# Fitting a minibinder to a CREG-like beta-barrel protein

How can a small protein cover a surface where oily side chains lie among charged ones? Burying the oily groups usually pays, while stripping water from the charges has a cost. That is the problem posed by this site on a CREG-like beta-barrel domain-containing protein from Zetaproteobacteria. All structures and binding outcomes here are computational predictions, not measurements.

Target sequence: MRESDAEQIRLLCGHHRCGFLSTTGEFGPESSMVPFAMDGGGVPLLHLSGIARHSRNLAADARAGLMICTAEQAGSSVLALPRLSLQGVVEPVSDAALAAGRAAYLQRMPDAAPLFDFPDFRLYALQLQRVYWIAGFGSARELSLQGWHRMWSTGS

Starting binder, 88 residues: MILKEVEVEVIDDGEKVKIKIVLKRVSDEELELEGYIDGELELVVEFKLEPKTEKLLKQFMEVFKEHAEANQENQIILLYLFFASLAD

Predicted complex (target, then binder):
């Protein structure tokens, strides 16, 4: 009864507003939990304070990963959890794209609206380089970037 | 050692609430930002002691105070979001 990976991925990203961000710190990889929202092209948007450790890490090395995972339930195997591993480069959203990015982010995170008035908060995009989809046991593959962006435009 | 303190009273959801934010140097290597609601310590985030971090935290504290004075509602939620966004 599997429809398509695209439907499962859209449900995962629509059901979760938090992801696990990996960045490169002074002493190696670091993890943090961040709110995110997908824009209309399937690009993760992050609204980060410049003071946060992950923001300082990104200023030194813009490469990042973002893991989005189904919530664990008691009695279920954790290795069967559908999950998405996104990898790429974190960049500020351009001035030309900022209004649309803000709108997409605030649709998912409306309580964050006042943070856009704070001078050190910036909206970032994770410009994707690799996408890994794990649908469950024995089901893991890299998706093409072209296929990824196409699935977001057809699903909207 | 307290490096900066801001305090504001707001009316949030019909209730008078006092919010206080304190920046402390807690050791030779650490800063601590504390958030108080009605005198009770509710929020704490620790940072490495760096001049850039100290300056930005002081700036954020002033911006929060000005925003709260101008807006009143939902400032407790904003305080929590502010501290959560600084963690990590």
């Amino acid at each position: 009864m599997r429809e398509s990976d695209a439907e499962q991925i859209r449900l995962l990203c629509g059901h979760h507003r938090c992801g696990f961000l990996s960045t490169t710190g002074e002493f190696g990889p670091e993890s943090s939990m961040v709110p995110f929202a997908m824009d209309g092209g399937g690009v993760p948007l992050l609204h980060l304070s410049g003071i946060a450790r992950h923001s300082r890490n990104l200023a030194a090395d813009a490469r990042a990963g973002l893991m989005i995972c189904t919530a664990e339930q008691a009695g279920s195997s954790v290795l069967a959890l559908p999950r998405l591993s996104l990898q790429g480069v974190v960049e500020p959203v351009s001035d030309a794209a900022l209004a649309a990015g803000r709108a997409a982010y605030l649709q998912r995170m409306p309580d964050a609206a006042p943070l856009f008035d704070f001078p050190d908060f910036r909206l970032y995009a994770l410009q994707l380089q690799r996408v890994y989809w794990i649908a469950g046991f024995g089901s893991a593959r890299e998706l093409s970037l072209q296929g990824w962006h196409r699935m977001w435009s057809t699903g909207s | 050692m307290i490096l900066k303190e801001v305090e504001v009273e707001v009316i949030d959801d019909g209730e008078k609430v006092k919010i206080k934010i304190v920046l402390k140097r807690v050791s030779d290597e650490e800063l601590e930002l504390e958030g108080y609601i009605d005198g009770e310590l509710e929020l704490v985030v620790e940072f490495k002691l760096e001049p850039k971090t100290e300056k930005l935290l002081k700036q954020f504290m002033e911006v929060f105070k000005e925003h709260a004075e101008a807006n009143q509602e939902n400032q407790i939620i904003l305080l929590y979001l502010f501290f959560a966004s600084l963690a990590d």

The binder meets the target mainly through two helices. Each trial is compared with the parent sequence, the best design up to that point. Residues belong to the binder unless labelled as the target's.

## Trial 1: Phe47Asp

Would the binder bind better or worse after Phe47Asp?

Result: Neither; predicted binding is similar, so the parent stays. Phe47, on the fourth strand, rests against target Ile51. Aspartate gives this up for a backbone hydrogen bond to target Arg53, while Lys48 gains contacts with target Arg53 and Arg56. These may offset the lost packing.

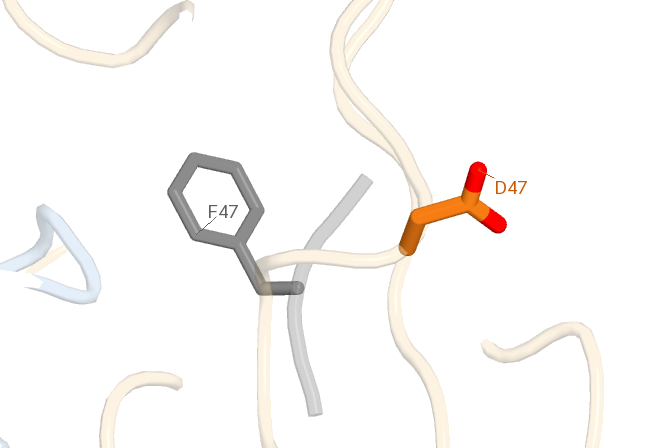
Phe47Asp, with the old binder overlaid on the new pose and no target residue near enough to draw; close-ups show old side chains gray, new ones orange and target residues blue. The close-ups each come from a single predicted structure, whose polar contacts are dashed; the text follows the consensus of the predictions, so the two can differ.

## Trial 2: Gln59Lys/Asn74Gly/Ile77Arg

Which binds more strongly, Gln59Lys/Asn74Gly/Ile77Arg or the parent sequence?

Result: They look equivalent in the prediction, and the parent stays. On the second helix, Arg77 keeps isoleucine's contact with target Asp111 and adds a salt bridge. Lys59, on the first helix, reaches target Pro119, while loop position 74 has no steady contact either way. An exposed salt bridge may only repay the cost of displacing water.

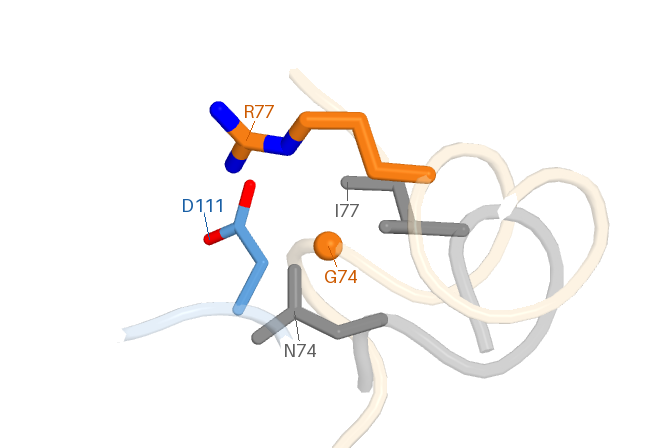
Ile77Arg and Asn74Gly with target Asp111.

## Trial 3: Leu57Met

Does Leu57Met improve binding?

Result: No, it is predicted to be roughly neutral and is not kept. Both side chains lie against target Ile51 from the first helix, suggesting that either flexible hydrophobic residue serves.

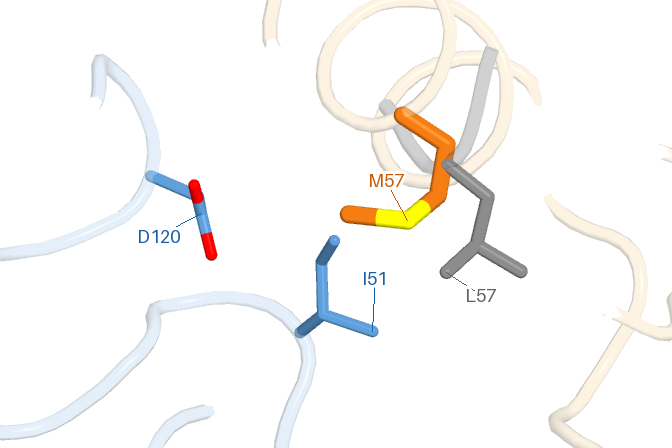
Leu57Met with target Ile51 and Asp120.

## Trial 4: Thr53Ile

Does Thr53Ile compromise binding?

Result: No, predicted binding is intact, though the parent stays. Thr53, on the first helix, only grazes target Ile51, and isoleucine finds no lasting partner. The added hydrophobic surface apparently goes unused.

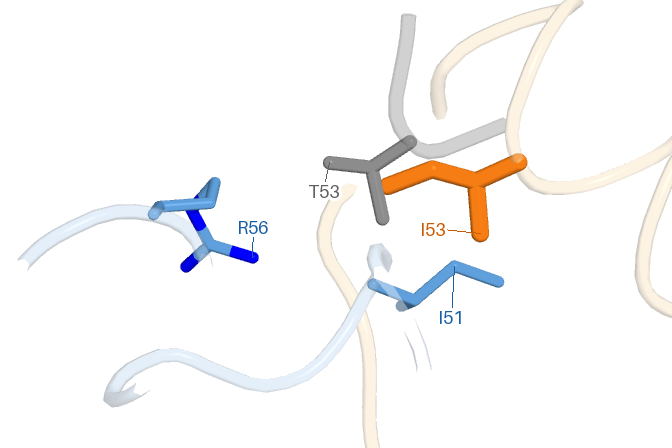
Thr53Ile with target Ile51 and Arg56.

## Trial 5: Leu78Ile

Would the binder hold the target more or less tightly after Leu78Ile?

Result: Neither; predicted binding is similar, and leucine stays. From the second helix, Leu78 covers target Pro114 and Leu115. Isoleucine keeps the proline and exchanges the leucine for target Phe118, apparently an even trade of nonpolar contacts.

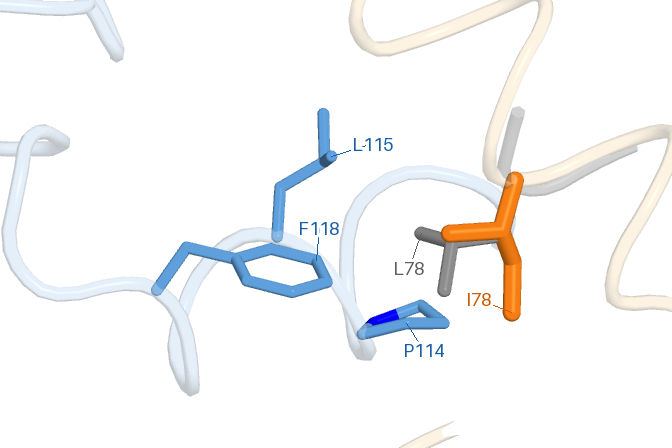
Leu78Ile with target Pro114, Leu115 and Phe118.

## Trial 6: Val63Leu

How does Val63Leu rank against the parent sequence?

Result: The variant is predicted to bind more strongly and becomes the parent. Val63, on the first helix, touches target Phe118; the longer leucine also reaches target Pro119. Leu56 joins it on that proline, and Thr53 hydrogen-bonds to target Arg56. Fuller cover of the nonpolar loop probably helps, as may leucine's greater preference for helices.

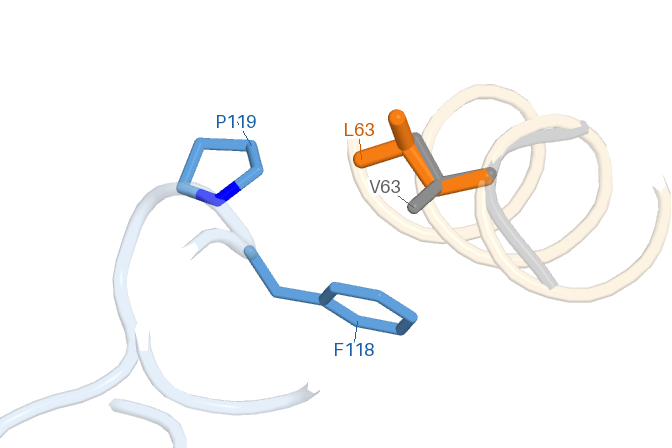
Val63Leu with target Phe118 and Pro119, the old binder overlaid on the new pose.

## Trial 7: Leu78Gln

Does Leu78Gln improve binding?

Result: No, predicted binding is far worse, and the edit is dropped. Leucine sits on target Pro114 and Leu115, but the glutamine variant cannot be placed reliably, so its contacts are unknown. Since isoleucine is tolerated, the likely problem is a polar amide facing a hydrophobic patch.

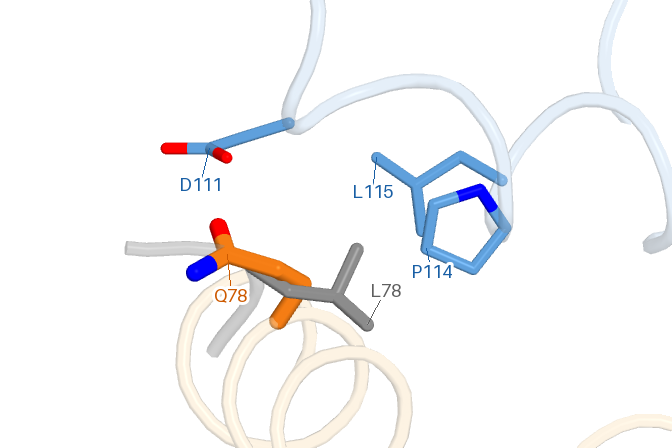
Leu78Gln with target Asp111, Pro114 and Leu115.

## Trial 8: Phe60Glu

Does Phe60Glu compromise binding?

Result: No, it strengthens predicted binding and is carried forward. Phe60, on the first helix, spans target Ile51, Phe118, Pro119 and Phe121. Glutamate retains only Phe118 and Pro119 of these and brings a like charge near target Asp120, so its own contacts do not explain the gain. The terminal Asp88 gains backbone hydrogen bonds with target Arg53 and His54, hinting that the binder settles differently.

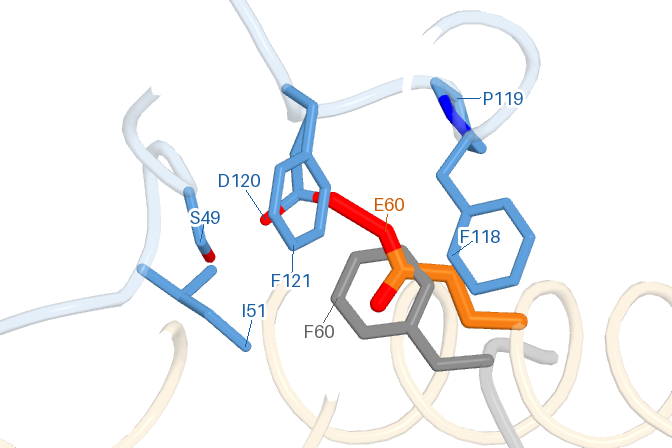
Phe60Glu with target Ile51, Phe118, Pro119, Asp120 and Phe121.

## Trial 9: Glu50Arg/Phe82His/Ser85Pro

Would the binder bind better or worse after Glu50Arg/Phe82His/Ser85Pro?

Result: Far worse, according to the prediction, so the parent stays. Loop residue Glu50 forms a salt bridge with target Arg56, whereas arginine puts two positive charges together. On the second helix, His82 keeps phenylalanine's partners, target Leu115, Phe118 and Phe121, but is more polar. Pro85 loses serine's contact with target Phe121 and may distort the helix. Any of the three could contribute.

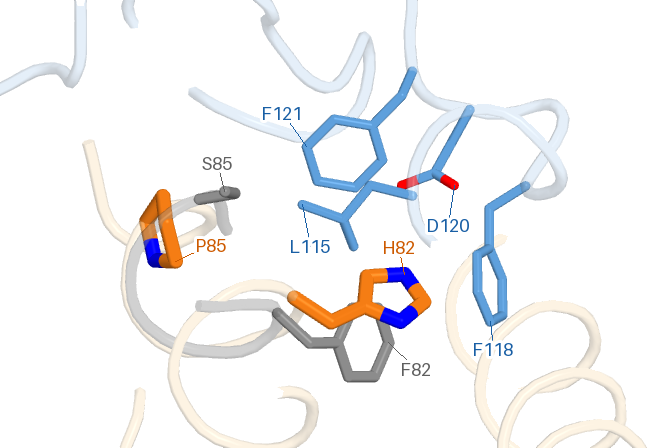
Phe82His and Ser85Pro with target Leu115, Phe118, Asp120 and Phe121.

## Trial 10: Lys52Val/Phe64Ile/Asp88Arg

Which binds more strongly, Lys52Val/Phe64Ile/Asp88Arg or the parent sequence?

Result: The parent, by a wide predicted margin, and it stays. On the first helix, position 52 has no steady contact either way, while Ile64 meets target Phe118 more firmly than phenylalanine does. Asp88 engages target Ser32, Met33, Arg53 and His54; arginine retains only a backbone hydrogen bond to target Arg53. Positive charge may be unwelcome there, but no edit is isolated.

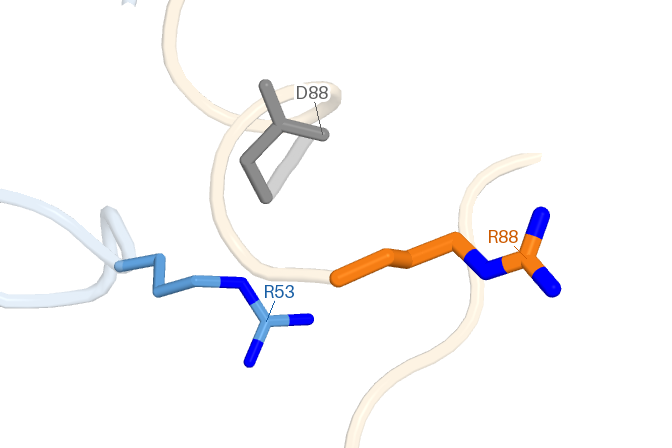
Asp88Arg with target Arg53, the old binder overlaid on the new pose.

## Trial 11: Met1Gly

Does Met1Gly improve binding?

Result: No, the computed effect is roughly neutral, and methionine stays. Neither residue holds the target from the start of the first strand. The salt bridge between Glu50 and target Arg56 disappears, suggesting that it is dispensable.

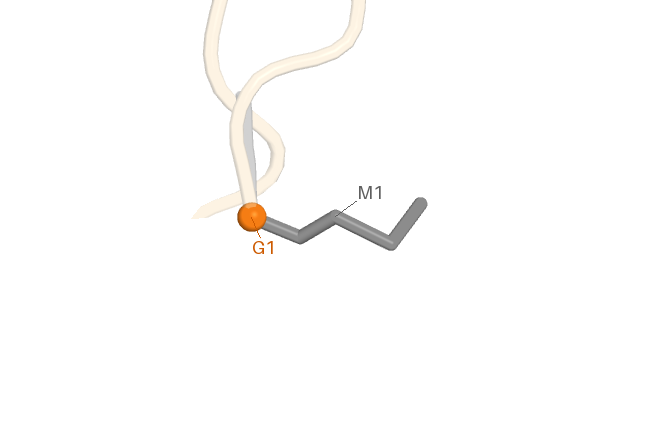
Met1Gly, with no target residue near enough to draw.

## Trial 12: Ser85Asn

Does Ser85Asn compromise binding?

Result: Yes, predicted binding is weaker, so serine stays. Both residues touch target Phe121 near the end of the second helix, leaving no clear explanation in the contacts. Asparagine's larger amide may fit poorly, and it is a weak helix former.

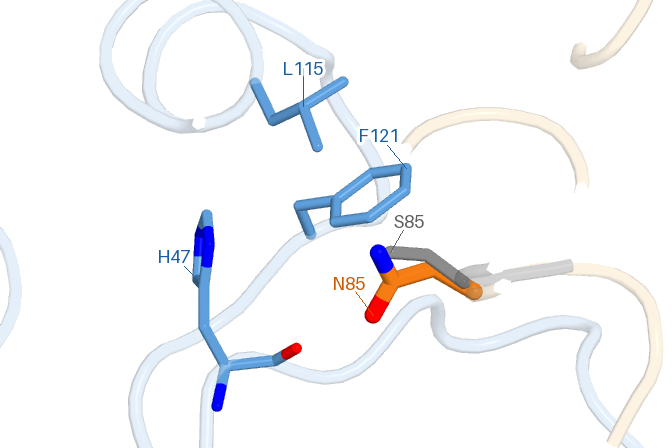
Ser85Asn with target His47, Leu115 and Phe121.

## Trial 13: Gln59Tyr/Glu60Tyr/Leu86Arg

Would the binder bind better or worse after Gln59Tyr/Glu60Tyr/Leu86Arg?

Result: Predicted binding is far worse, and the edits are dropped. No dependable pose emerges. In the parent, Gln59 brushes target Pro119, Glu60 lies on target Phe118 and Pro119, and Leu86, on the second helix, meets target Ile51. Two tyrosines might crowd the loop, or arginine might spoil a hydrophobic contact; this trial cannot tell.

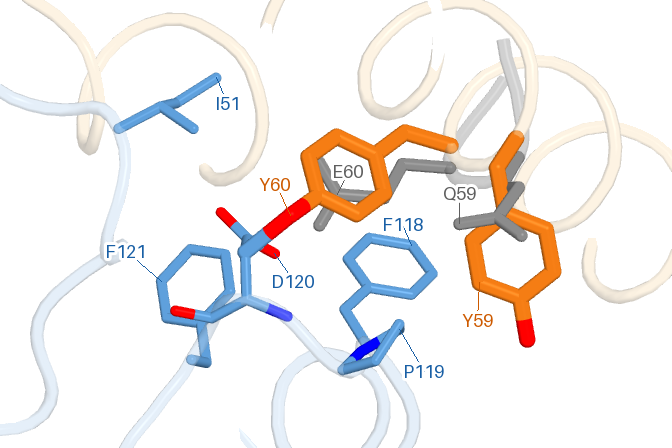
Gln59Tyr and Glu60Tyr with target Ile51, Phe118, Pro119, Asp120 and Phe121.

## Trial 14: Leu81Ile

How does Leu81Ile rank against the parent sequence?

Result: Their predicted binding is equivalent, and leucine stays. On the second helix, Leu81 contacts target Ala112 and Leu115, while isoleucine leans toward target Asp111. This position seems to accept either aliphatic shape.

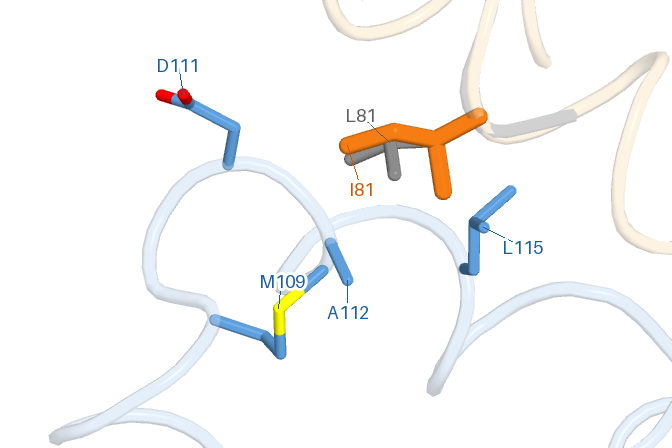
Leu81Ile with target Met109, Asp111, Ala112 and Leu115.

## Trial 15: Glu60Arg

Does Glu60Arg improve binding?

Result: No, it makes predicted binding far worse and is discarded. Arginine replaces the like-charge pairing with a salt bridge to target Asp120 and trades target Pro119 for Phe121. However, Ile77, Leu78 and Leu81 all lose contacts along target Asp111 to Leu115. The long side chain may displace the second helix. Like phenylalanine, it is bulkier than glutamate and does worse.

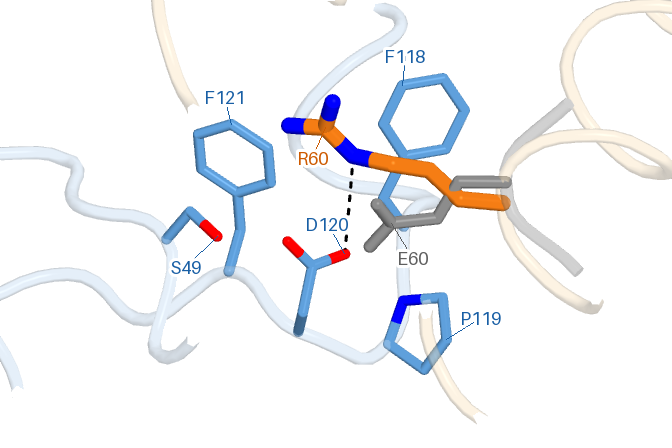
Glu60Arg with target Phe118, Pro119, Asp120 and Phe121.

## Trial 16: Asp88Thr

Does Asp88Thr compromise binding?

Result: No, binding is expected to hold, though aspartate stays. Threonine exchanges the terminal hydrogen bonds to target Met33, Arg53 and His54 for glancing contacts. Those bonds therefore seem inessential, which weakens them as an explanation for trial 8.

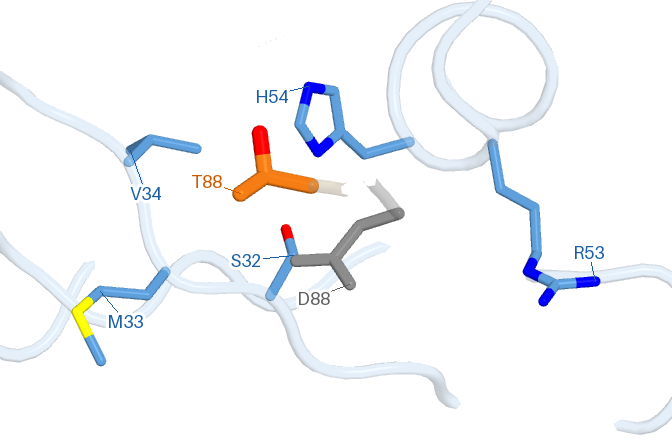
Asp88Thr with target Ser32, Met33, Val34, Arg53 and His54.

## Trial 17: Phe82Tyr

Would the binder bind better or worse after Phe82Tyr?

Result: Better in the prediction, and the variant becomes the parent. Tyrosine keeps the ring against target Leu115, Phe118 and Phe121, and Leu56 gains contact with target Ile51. No hydrogen bond appears for the hydroxyl, so a subtly better fit is only a guess.

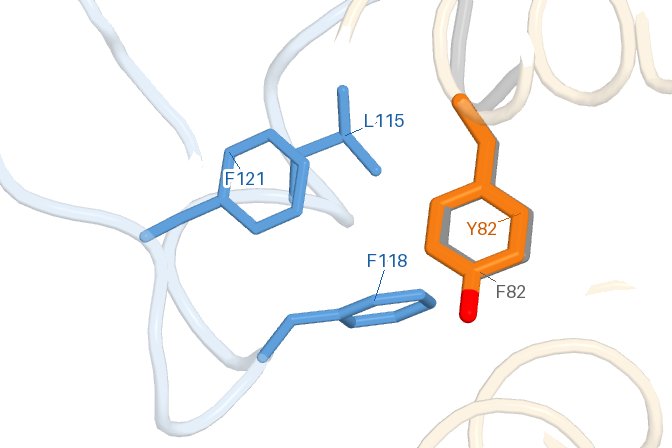
Phe82Tyr with target Leu115, Phe118 and Phe121.

## Trial 18: Phe47Ile/Gln72Pro/Ile77Arg

Which binds more strongly, Phe47Ile/Gln72Pro/Ile77Arg or the parent sequence?

Result: The variant is predicted to be stronger, and all three edits are kept. Position 47 still meets target Ile51, and position 77 still meets target Asp111, without trial 2's salt bridge. Pro72, like glutamine, makes no steady contact but may stiffen its loop. Glu60 gains a hydrogen bond to the backbone of target Asp120. No single edit can take the credit.

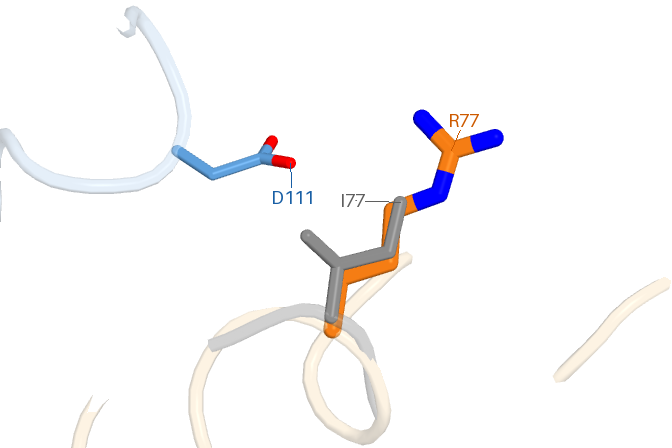
Ile77Arg with target Asp111.

## What this target wants

The best design carries Phe47Ile/Phe60Glu/Val63Leu/Gln72Pro/Ile77Arg/Phe82Tyr. It has a confidently modelled interface and is predicted to bind far better than the start.

Final sequence: MILKEVEVEVIDDGEKVKIKIVLKRVSDEELELEGYIDGELELVVEIKLEPKTEKLLKQEMELFKEHAEANPENQIRLLYLYFASLAD

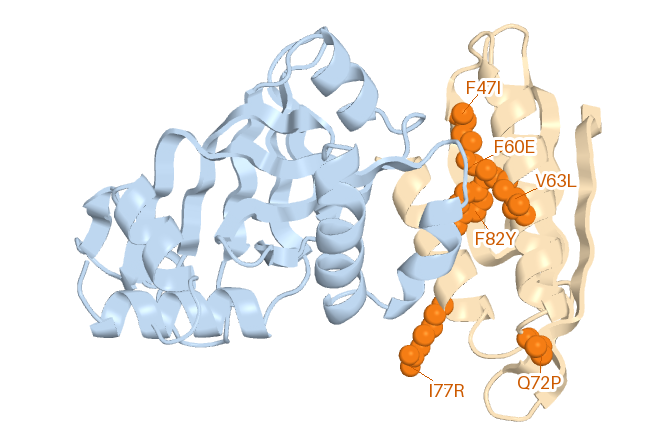
The final complex, target pale blue and binder pale orange, with side chains that differ from the start as orange spheres.

The predictions favor hydrophobic cover of target Pro114, Leu115, Phe118 and Phe121: leucine at binder position 63, leucine or isoleucine at 78 and 81, and tyrosine at 82. Ile47, Leu57 and Leu86 cover target Ile51, though position 47 tolerates even aspartate. The predictions also prefer glutamate to phenylalanine or arginine at 60, and serine to asparagine at 85.

They argue against glutamine at 78 and arginine at 60. Arginine at 50, 86 or 88 and proline at 85 are suspect, but appear only in combinations. A new salt bridge alone is no reason to expect tighter binding, especially when hydrophobic packing is lost alongside it.